Client: The target is GTP cyclohydrolase 1 from Microbacteriaceae: MGVDRARIEAAVAELILAIGEDPGREGLATTPARVAEAYAEFFSGVGADPLRHLRETFPLPEKDAAPQPVIVTGIAFRSICEHHLLPFTGVAHLAYVPGERIVGLGRLPRVVDDLASRPQMQERLGEQIAEALERGLGARVSP

The starting minibinder is: GVLVILQSGNKLYFYVRGGKAKSAFVDKNFKIYSLKVAYDDDDDDDDDDEYEVIVILKDDDGDKRIIKIKFKIKR

Structure prediction before any mutation:
Amino acid sequence: MGVDRARIEAAVAELILAIGEDPGREGLATTPARVAEAYAEFFSGVGADPLRHLRETFPLPEKDAAPQPVIVTGIAFRSICEHHLLPFTGVAHLAYVPGERIVGLGRLPRVVDDLASRPQMQERLGEQIAEALERGLGARVSP
Amino acid sequence: GVLVILQSGNKLYFYVRGGKAKSAFVDKNFKIYSLKVAYDDDDDDDDDDEYEVIVILKDDDGDKRIIKIKFKIKR
């Protein structure tokens, strides 16, 4: 199920009323629509398969004795805390040791973004990223 | 073998598949300055490879924190 913008728009109008404001006043008249648009982005990962970003792989140029880890640092993320629907942000750093194949480095941040674009907890987010990379990168060692 | 490090707020979280999650308090002003991964060839264990991750963080004043983590990678 994708994000239902019309339902979000209606709920935000009710929230504005509930906090004691007028959803028709200047300044708030378009706020429900703008929040619905923002939420479509913030929750774009709900129901998505993050492994779709890991389908294209390349052979590892392997003549060396030990495989070198692939390291990607500085992946900014934004997410929504499931306890109160308030945002949280952070930076992710990933390392994996490839088998026979690797993925393009730009694909790894997309996995993080998909998993972060959901109601989350910090611990679950980290665990889900690790699982997705293991499944997408490790489980494909054996065709 | 996958290592995930998340820095959010004053916390640094470490996730290794098959291991337990770990966390450390690190003031949010500290940013990752260097992340090194080194192969730890320890032949007294099973056939899993071991890697050591060295995380060096710095704040704006140049103060450093160094965190070392070992993890195993199954083939």

Consultant: All structures and changes in binding discussed here are predictions, not measurements.

Client: What happens on changing the binder's isoleucine 32 to threonine?

Consultant: Ile32, in the fourth strand, rests against the target's His93. The variant ranks worse than the start. Thr32 makes no lasting contact, probably because the smaller, more polar side chain cannot cover the histidine ring.

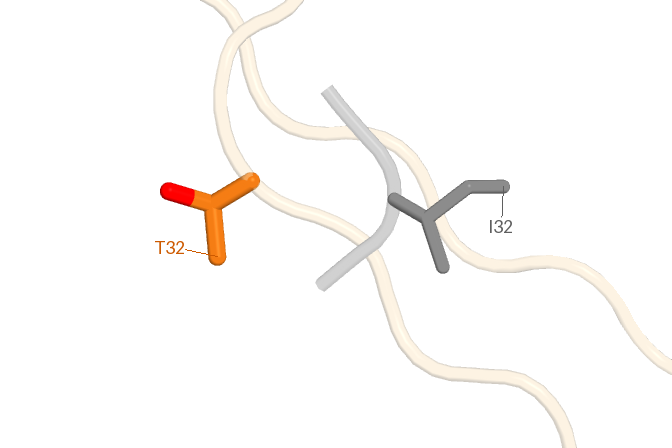
Isoleucine 32 to threonine, with the old side chain gray and the new one orange; target residues, blue in the close-ups, are too distant to appear. Each close-up shows one of several predicted models, with close polar atoms joined by dashes; the text counts only contacts that most of the models share.

Client: How about glycine 1 to methionine, tyrosine 15 to phenylalanine and isoleucine 73 to valine?

Consultant: Gly1 forms a backbone hydrogen bond with the target's Val97. Tyr15, in the second strand, lies on the target's helical Glu123, Gly126 and Glu127 and hydrogen-bonds to the Gln122 backbone. The binder's Ile73 has no regular partner. Together they rank about level with the start. Met1 adds packing on Ala95, Tyr96 and Val97, Phe15 loses only the hydrogen bond, and Val73 meets the target's Arg140. Gains and losses may cancel.

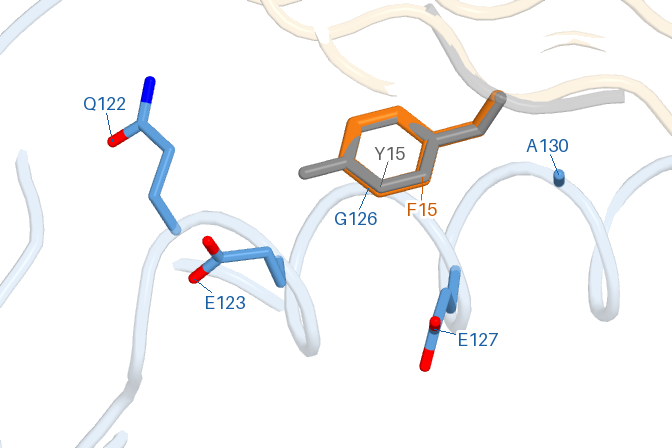
Tyrosine 15 to phenylalanine, with the target's Gln122, Glu123, Gly126, Glu127 and Ala130.

Client: And tyrosine 13 to tryptophan with leucine 35 to serine?

Consultant: Tyr13, in the second strand, touches the target's Gln122, and Leu35, in the fourth, touches its Thr73. This pair ranks far worse, with no reliable complex predicted. Either the larger ring or the loss of hydrophobic packing could be responsible.

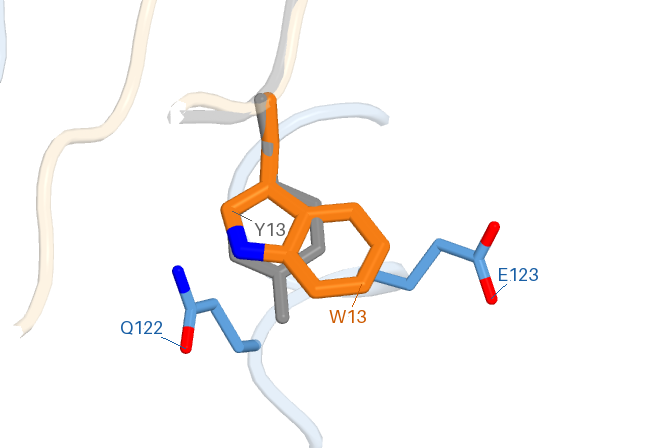
Tyrosine 13 to tryptophan, with the target's Gln122 and Glu123.

Client: What about isoleucine 73 to leucine?

Consultant: That binder residue, in the sixth strand, has no stable contact with the target. The ranking hardly moves. Leu73 also stays clear, as might be expected of so similar a side chain.

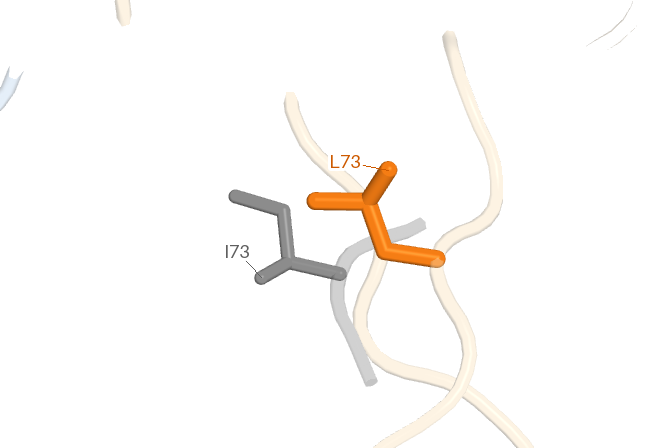
Isoleucine 73 to leucine, with no target residue near enough to draw.

Client: Suppose we pair tyrosine 13 to tryptophan with tyrosine 15 to phenylalanine?

Consultant: Both tyrosines face the target's helix, Tyr13 at Gln122 and Tyr15 from there to Glu127. The variant ranks about the same. Trp13 reaches Gln122 and Glu123, while Phe15 keeps its packing without the hydrogen bond. Tryptophan can fit, then, which makes Ser35 the likelier cause of the earlier drop.

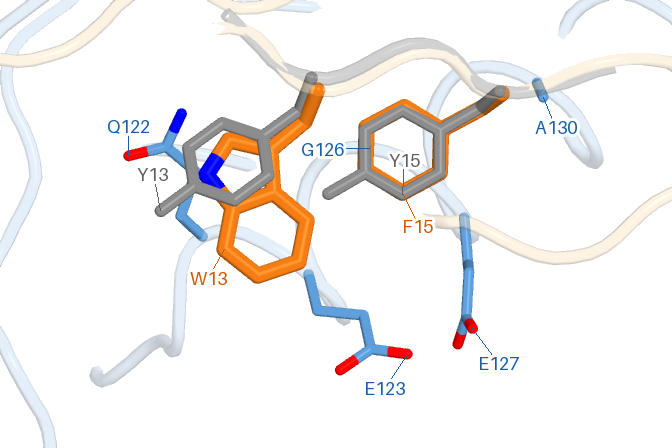
Tyrosine 13 to tryptophan and tyrosine 15 to phenylalanine, with the target's Gln122, Glu123, Gly126, Glu127 and Ala130.

Client: What of leucine 3 to glutamate, valine 4 to leucine and arginine 17 to glutamate?

Consultant: In the first strand, Leu3 pairs its backbone with the target's Ala95, and Val4 nestles against Leu94, Ile129 and Ala130. The binder's loop residue Arg17 touches Ala130 and forms a salt bridge with Glu134. The combination ranks far worse and yields no trustworthy pose. Glu17 might repel Glu134, Leu4 might crowd its site, and Glu3 puts charge beside a nonpolar residue; their effects cannot be separated.

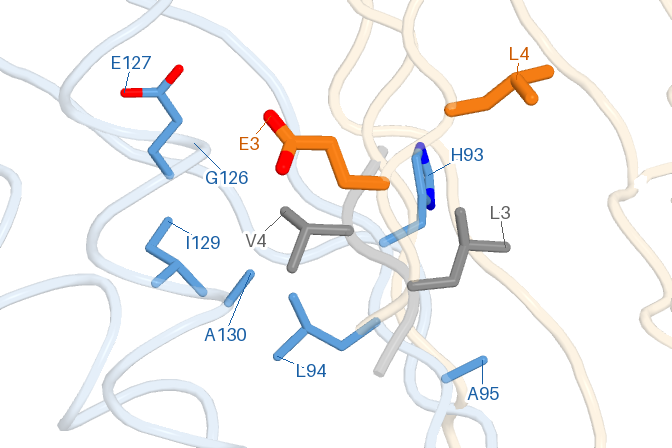
Leucine 3 to glutamate and valine 4 to leucine, with the target's His93, Leu94, Ala95, Gly126, Glu127, Ile129 and Ala130.

Client: How does leucine 6 to isoleucine fare?

Consultant: Leu6 sits between the target's strand and helix, on Ala92, Leu125 and Gly126. It is roughly a tie in the ranking. Ile6 leans on Phe77 instead, apparently trading one hydrophobic contact area for another.

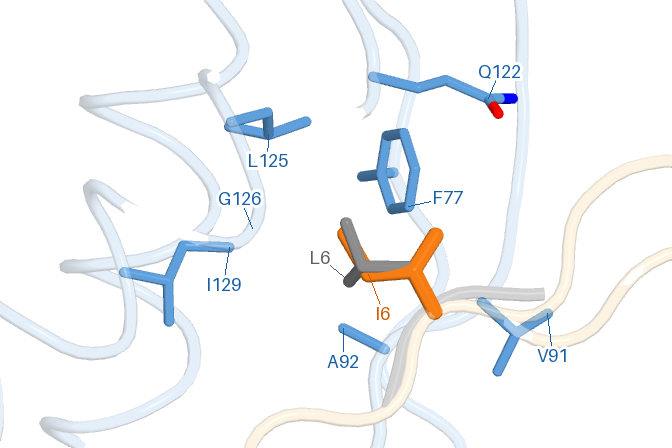
Leucine 6 to isoleucine, with the target's Phe77, Val91, Ala92, Gln122, Leu125, Gly126 and Ile129.

Client: And serine 8 to phenylalanine?

Consultant: Ser8, in the first strand, hydrogen-bonds to the backbone of the target's Thr89. The replacement leaves the rank essentially unchanged. Phe8 lies against Phe77, Phe88, Thr89, Gly90 and Gln122, so the new packing may just repay the lost bond.

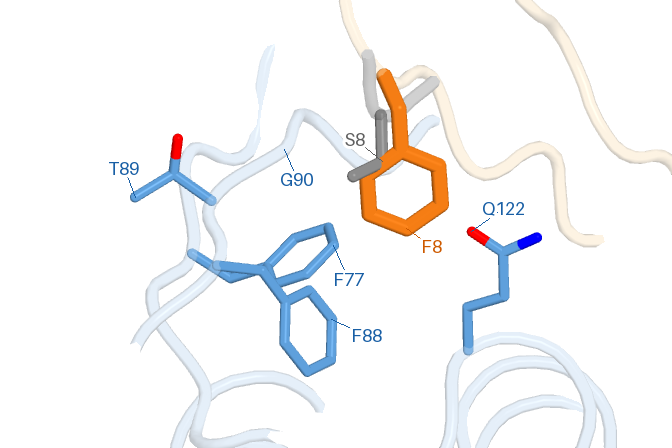
Serine 8 to phenylalanine, with the target's Phe77, Phe88, Thr89, Gly90 and Gln122.

Client: What does leucine 3 to glutamine do?

Consultant: Leu3 meets the target through its backbone bond to Ala95. This variant ranks far worse, and its placement on the target becomes uncertain. Glutamine could make that same bond, so contacts alone do not explain it. Perhaps the strand pairing needs a nonpolar side chain to shelter it.

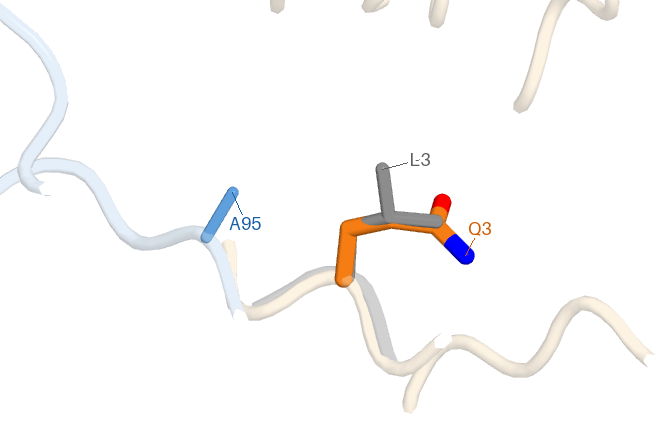
Leucine 3 to glutamine, with the target's Ala95.

Client: And leucine 3 to phenylalanine?

Consultant: Again the contact at stake is the bond to the target's Ala95. Here the design ranks on a par with the start. Phe3 keeps the bond and also touches Ala95 with its ring, consistent with a need for hydrophobic character.

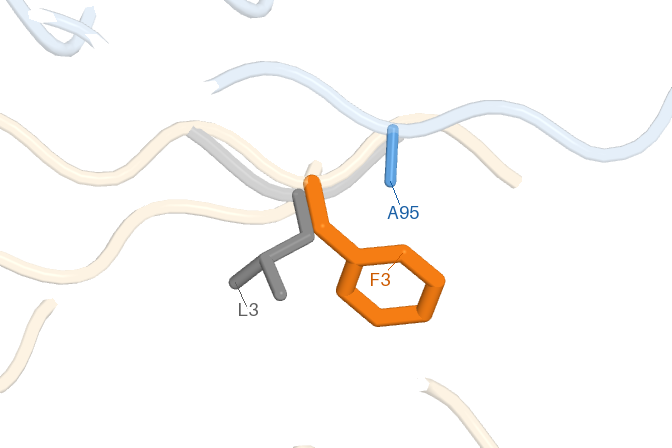
Leucine 3 to phenylalanine, with the target's Ala95.

Client: How about glutamine 7 to histidine, tyrosine 15 to phenylalanine and alanine 21 to proline?

Consultant: Gln7 pairs its backbone with the target's Val91, Tyr15 lies along the helix, and Ala21 is in a loop with no firm contact. The variant ranks better and becomes the running best, with all three carried forward. His7 keeps the pairing, Phe15 keeps its packing, and Pro21 grazes the target's Glu127. Proline may stiffen the loop, but the contacts do not show which replacement helps.

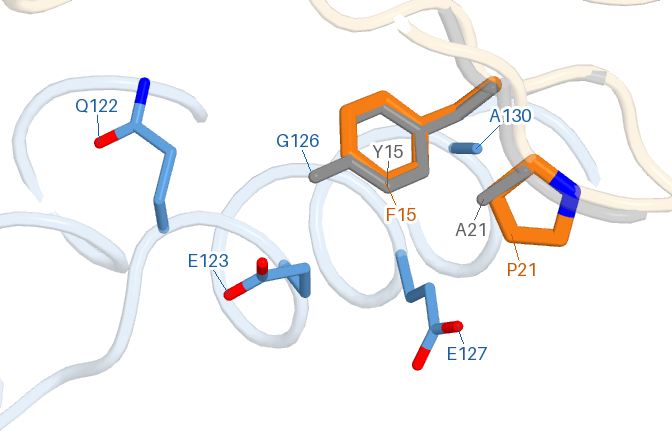
Tyrosine 15 to phenylalanine and alanine 21 to proline, with the target's Gln122, Glu123, Gly126, Glu127 and Ala130.

Client: From there, what about glycine 9 to serine with phenylalanine 15 to arginine?

Consultant: The loop residue Gly9 just brushes the target's Thr89, and Phe15 covers Glu123, Gly126 and Glu127. Against the running best, this ranks worse. Ser9 loses its light contact, and Arg15 gains a salt bridge to Glu127 but leaves Glu123. A flat ring may suit the surface over Gly126 better, though Ser9 could share the blame.

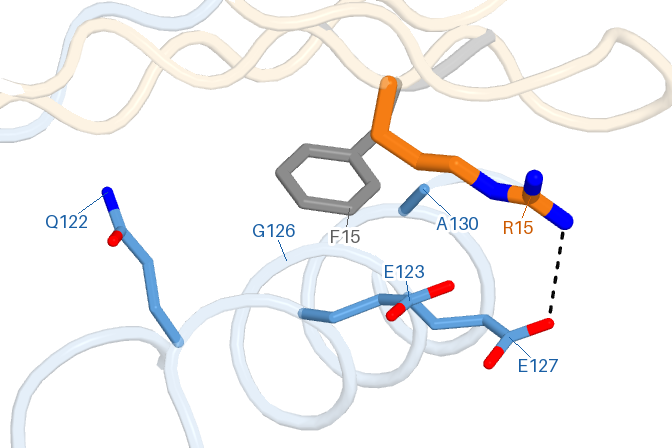
Phenylalanine 15 to arginine, with the target's Gln122, Glu123, Gly126, Glu127 and Ala130.

Client: What if we combine serine 8 to glutamine, phenylalanine 15 to asparagine and arginine 75 to tryptophan?

Consultant: Ser8 bonds to the target's Thr89, Phe15 covers the helix, and the terminal Arg75 has no consistent partner. The result ranks far worse. Gln8 trades the bond for contact with Phe88 and Gln122, Asn15 loses Glu123, and Trp75 reaches Val97. The binder's Leu35 also slips off Ile71. Losing the ring at 15 is a plausible cause, but it is not isolated.

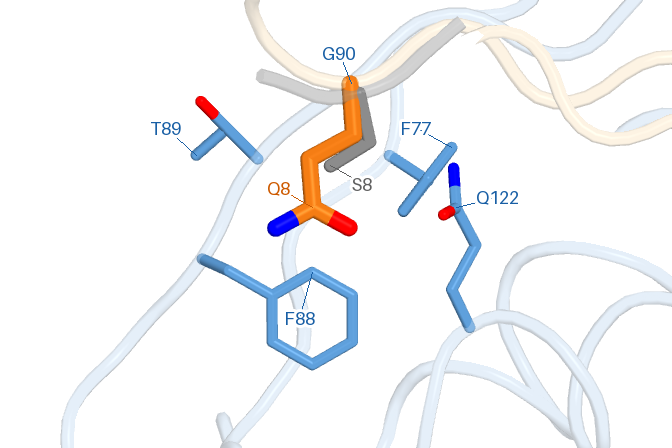
Serine 8 to glutamine, with the target's Phe77, Phe88, Thr89, Gly90 and Gln122.

Client: And serine 8 to isoleucine with tyrosine 33 to glutamine?

Consultant: Ser8 has its bond to the target's Thr89, while Tyr33, in the fourth strand, makes no sustained contact. This pair ranks better, and both join the running best. Ile8 fits against Phe77, Phe88 and Gln122, and Gln33 stays off the target. A compact hydrophobic group may suit that aromatic patch better than phenylalanine's bulk, although Gln33 could contribute indirectly.

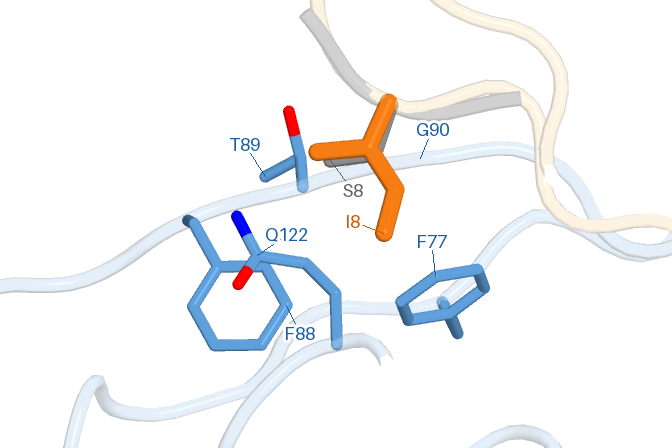
Serine 8 to isoleucine, with the target's Phe77, Phe88, Thr89, Gly90 and Gln122.

Client: What does glycine 1 to methionine do alone?

Consultant: Gly1 offers only its backbone bond to the target's Val97. With methionine the design ranks better, making it the running best. Met1 keeps the bond and adds side-chain contact with Val97, probably securing the end of the paired strand. It brought no net gain earlier, so its benefit may depend on the rest of the sequence.

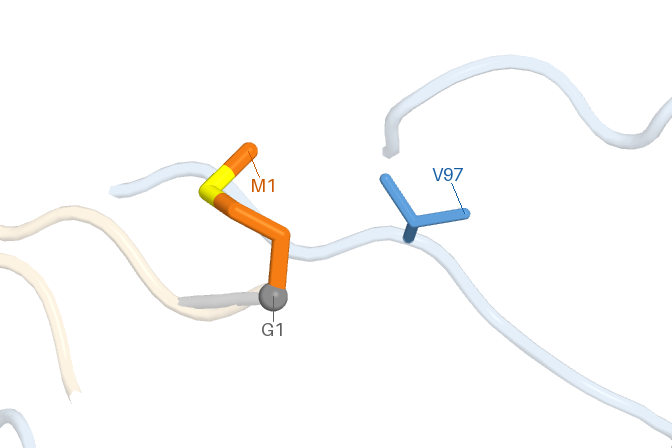
Glycine 1 to methionine, with the target's Val97.

Client: How about leucine 3 to methionine, valine 4 to isoleucine and isoleucine 32 to serine?

Consultant: Leu3 now both bonds to and rests on the target's Ala95. Val4 touches Leu94, Ile129 and Ala130, and Ile32 touches Thr73 and His93. These replacements rank worse. Met3 keeps only the backbone bond, Ile4 keeps the same partners, and Ser32 gains a hydrogen bond to His93 but loses Thr73. The threonine result makes a small polar residue at 32 the leading suspect.

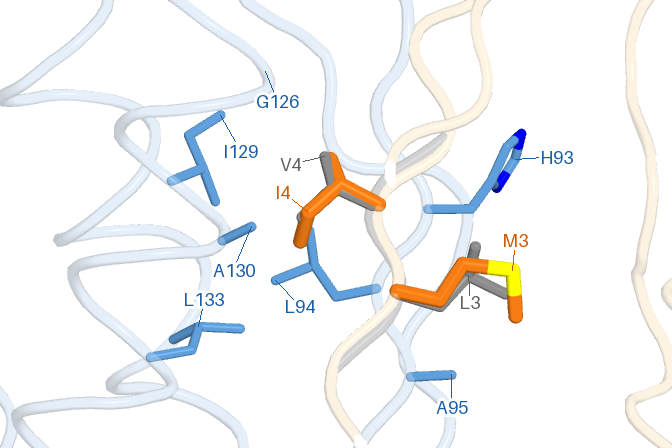
Leucine 3 to methionine and valine 4 to isoleucine, with the target's His93, Leu94, Ala95, Gly126, Ile129, Ala130 and Leu133.

Client: And leucine 3 to arginine, glycine 9 to alanine and leucine 35 to alanine?

Consultant: Leu3 lies on the target's Ala95, Gly9 has no regular contact now, and Leu35 spans Ile71 and Thr73. The variant ranks far worse, and no dependable pose emerges. A charge at 3 and a shortened side chain at 35 both echo earlier losses, so either might suffice.

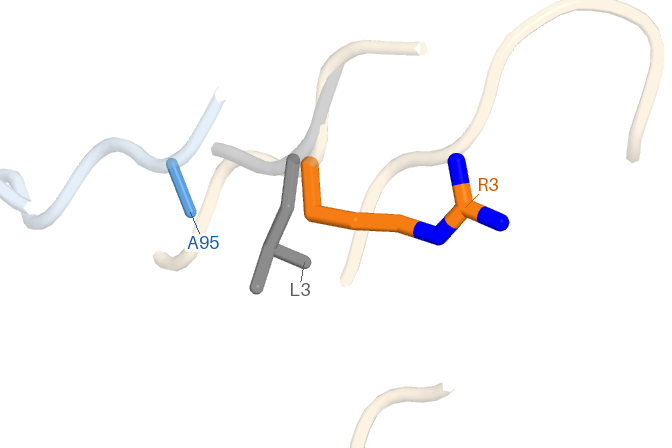
Leucine 3 to arginine, with the target's Ala95.

Client: What about leucine 3 to valine?

Consultant: Leu3 supplies backbone pairing and packing at the target's Ala95. Valine ranks about even with the running best. It keeps the bond without the packing, suggesting that being nonpolar matters more here than size.

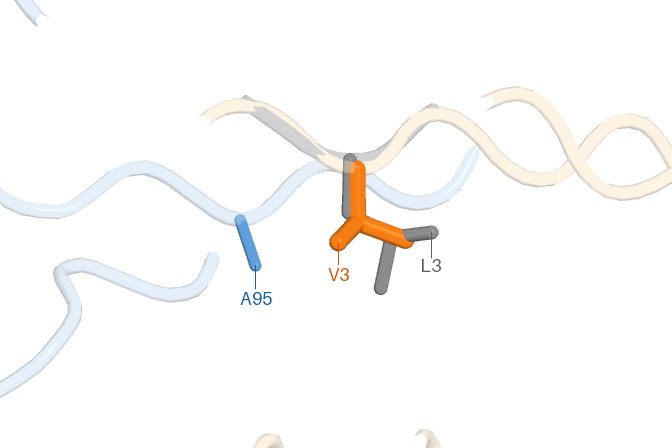
Leucine 3 to valine, with the target's Ala95.

Client: Which design comes out best overall?

Consultant: The one carrying Met1, His7, Ile8, Phe15, Pro21 and Gln33. It ranks far better than the start, and its interface is predicted with confidence: MVLVILHIGNKLYFFVRGGKPKSAFVDKNFKIQSLKVAYDDDDDDDDDDEYEVIVILKDDDGDKRIIKIKFKIKR

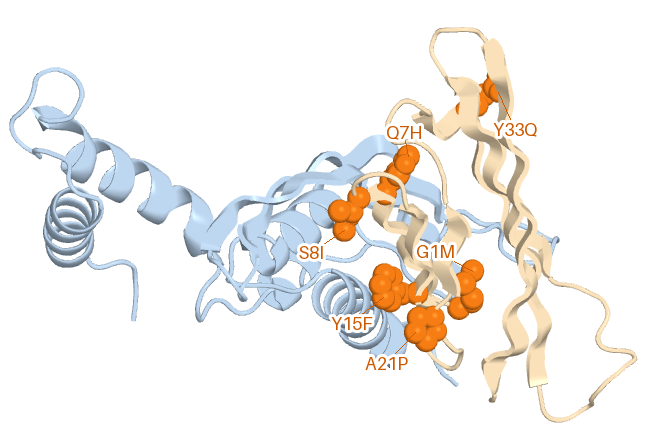
The final complex, with the target pale blue, the binder pale orange and the side chains that differ from the start as orange spheres.

Client: So what does this target want from a binder?

Consultant: The predictions favor a strand whose positions 1, 3, 5 and 7 pair with the target's backbone at Val97, Ala95, His93 and Val91. The binder's Val2, Val4 and Leu6 supply hydrophobic packing toward the adjoining helix. Methionine suits position 1, position 3 accepts leucine, phenylalanine or valine, and isoleucine at 8 appears to suit the target's Phe77 and Phe88.

Over the helix, the models favor aromatic rings at binder positions 13 and 15 and retain Arg17 opposite the target's Glu134. Over the sheet, they favor keeping Ile32 and Leu35 against the target's His93, Thr73 and Ile71.

The clearest things to avoid are a polar residue at 3 and a small polar one at 32. Shrinking Leu35, removing the ring at 15 and reversing the charge at 17 also look unfavorable, though each appears only alongside other replacements. A new salt bridge or hydrogen bond is not predicted to make up reliably for lost packing.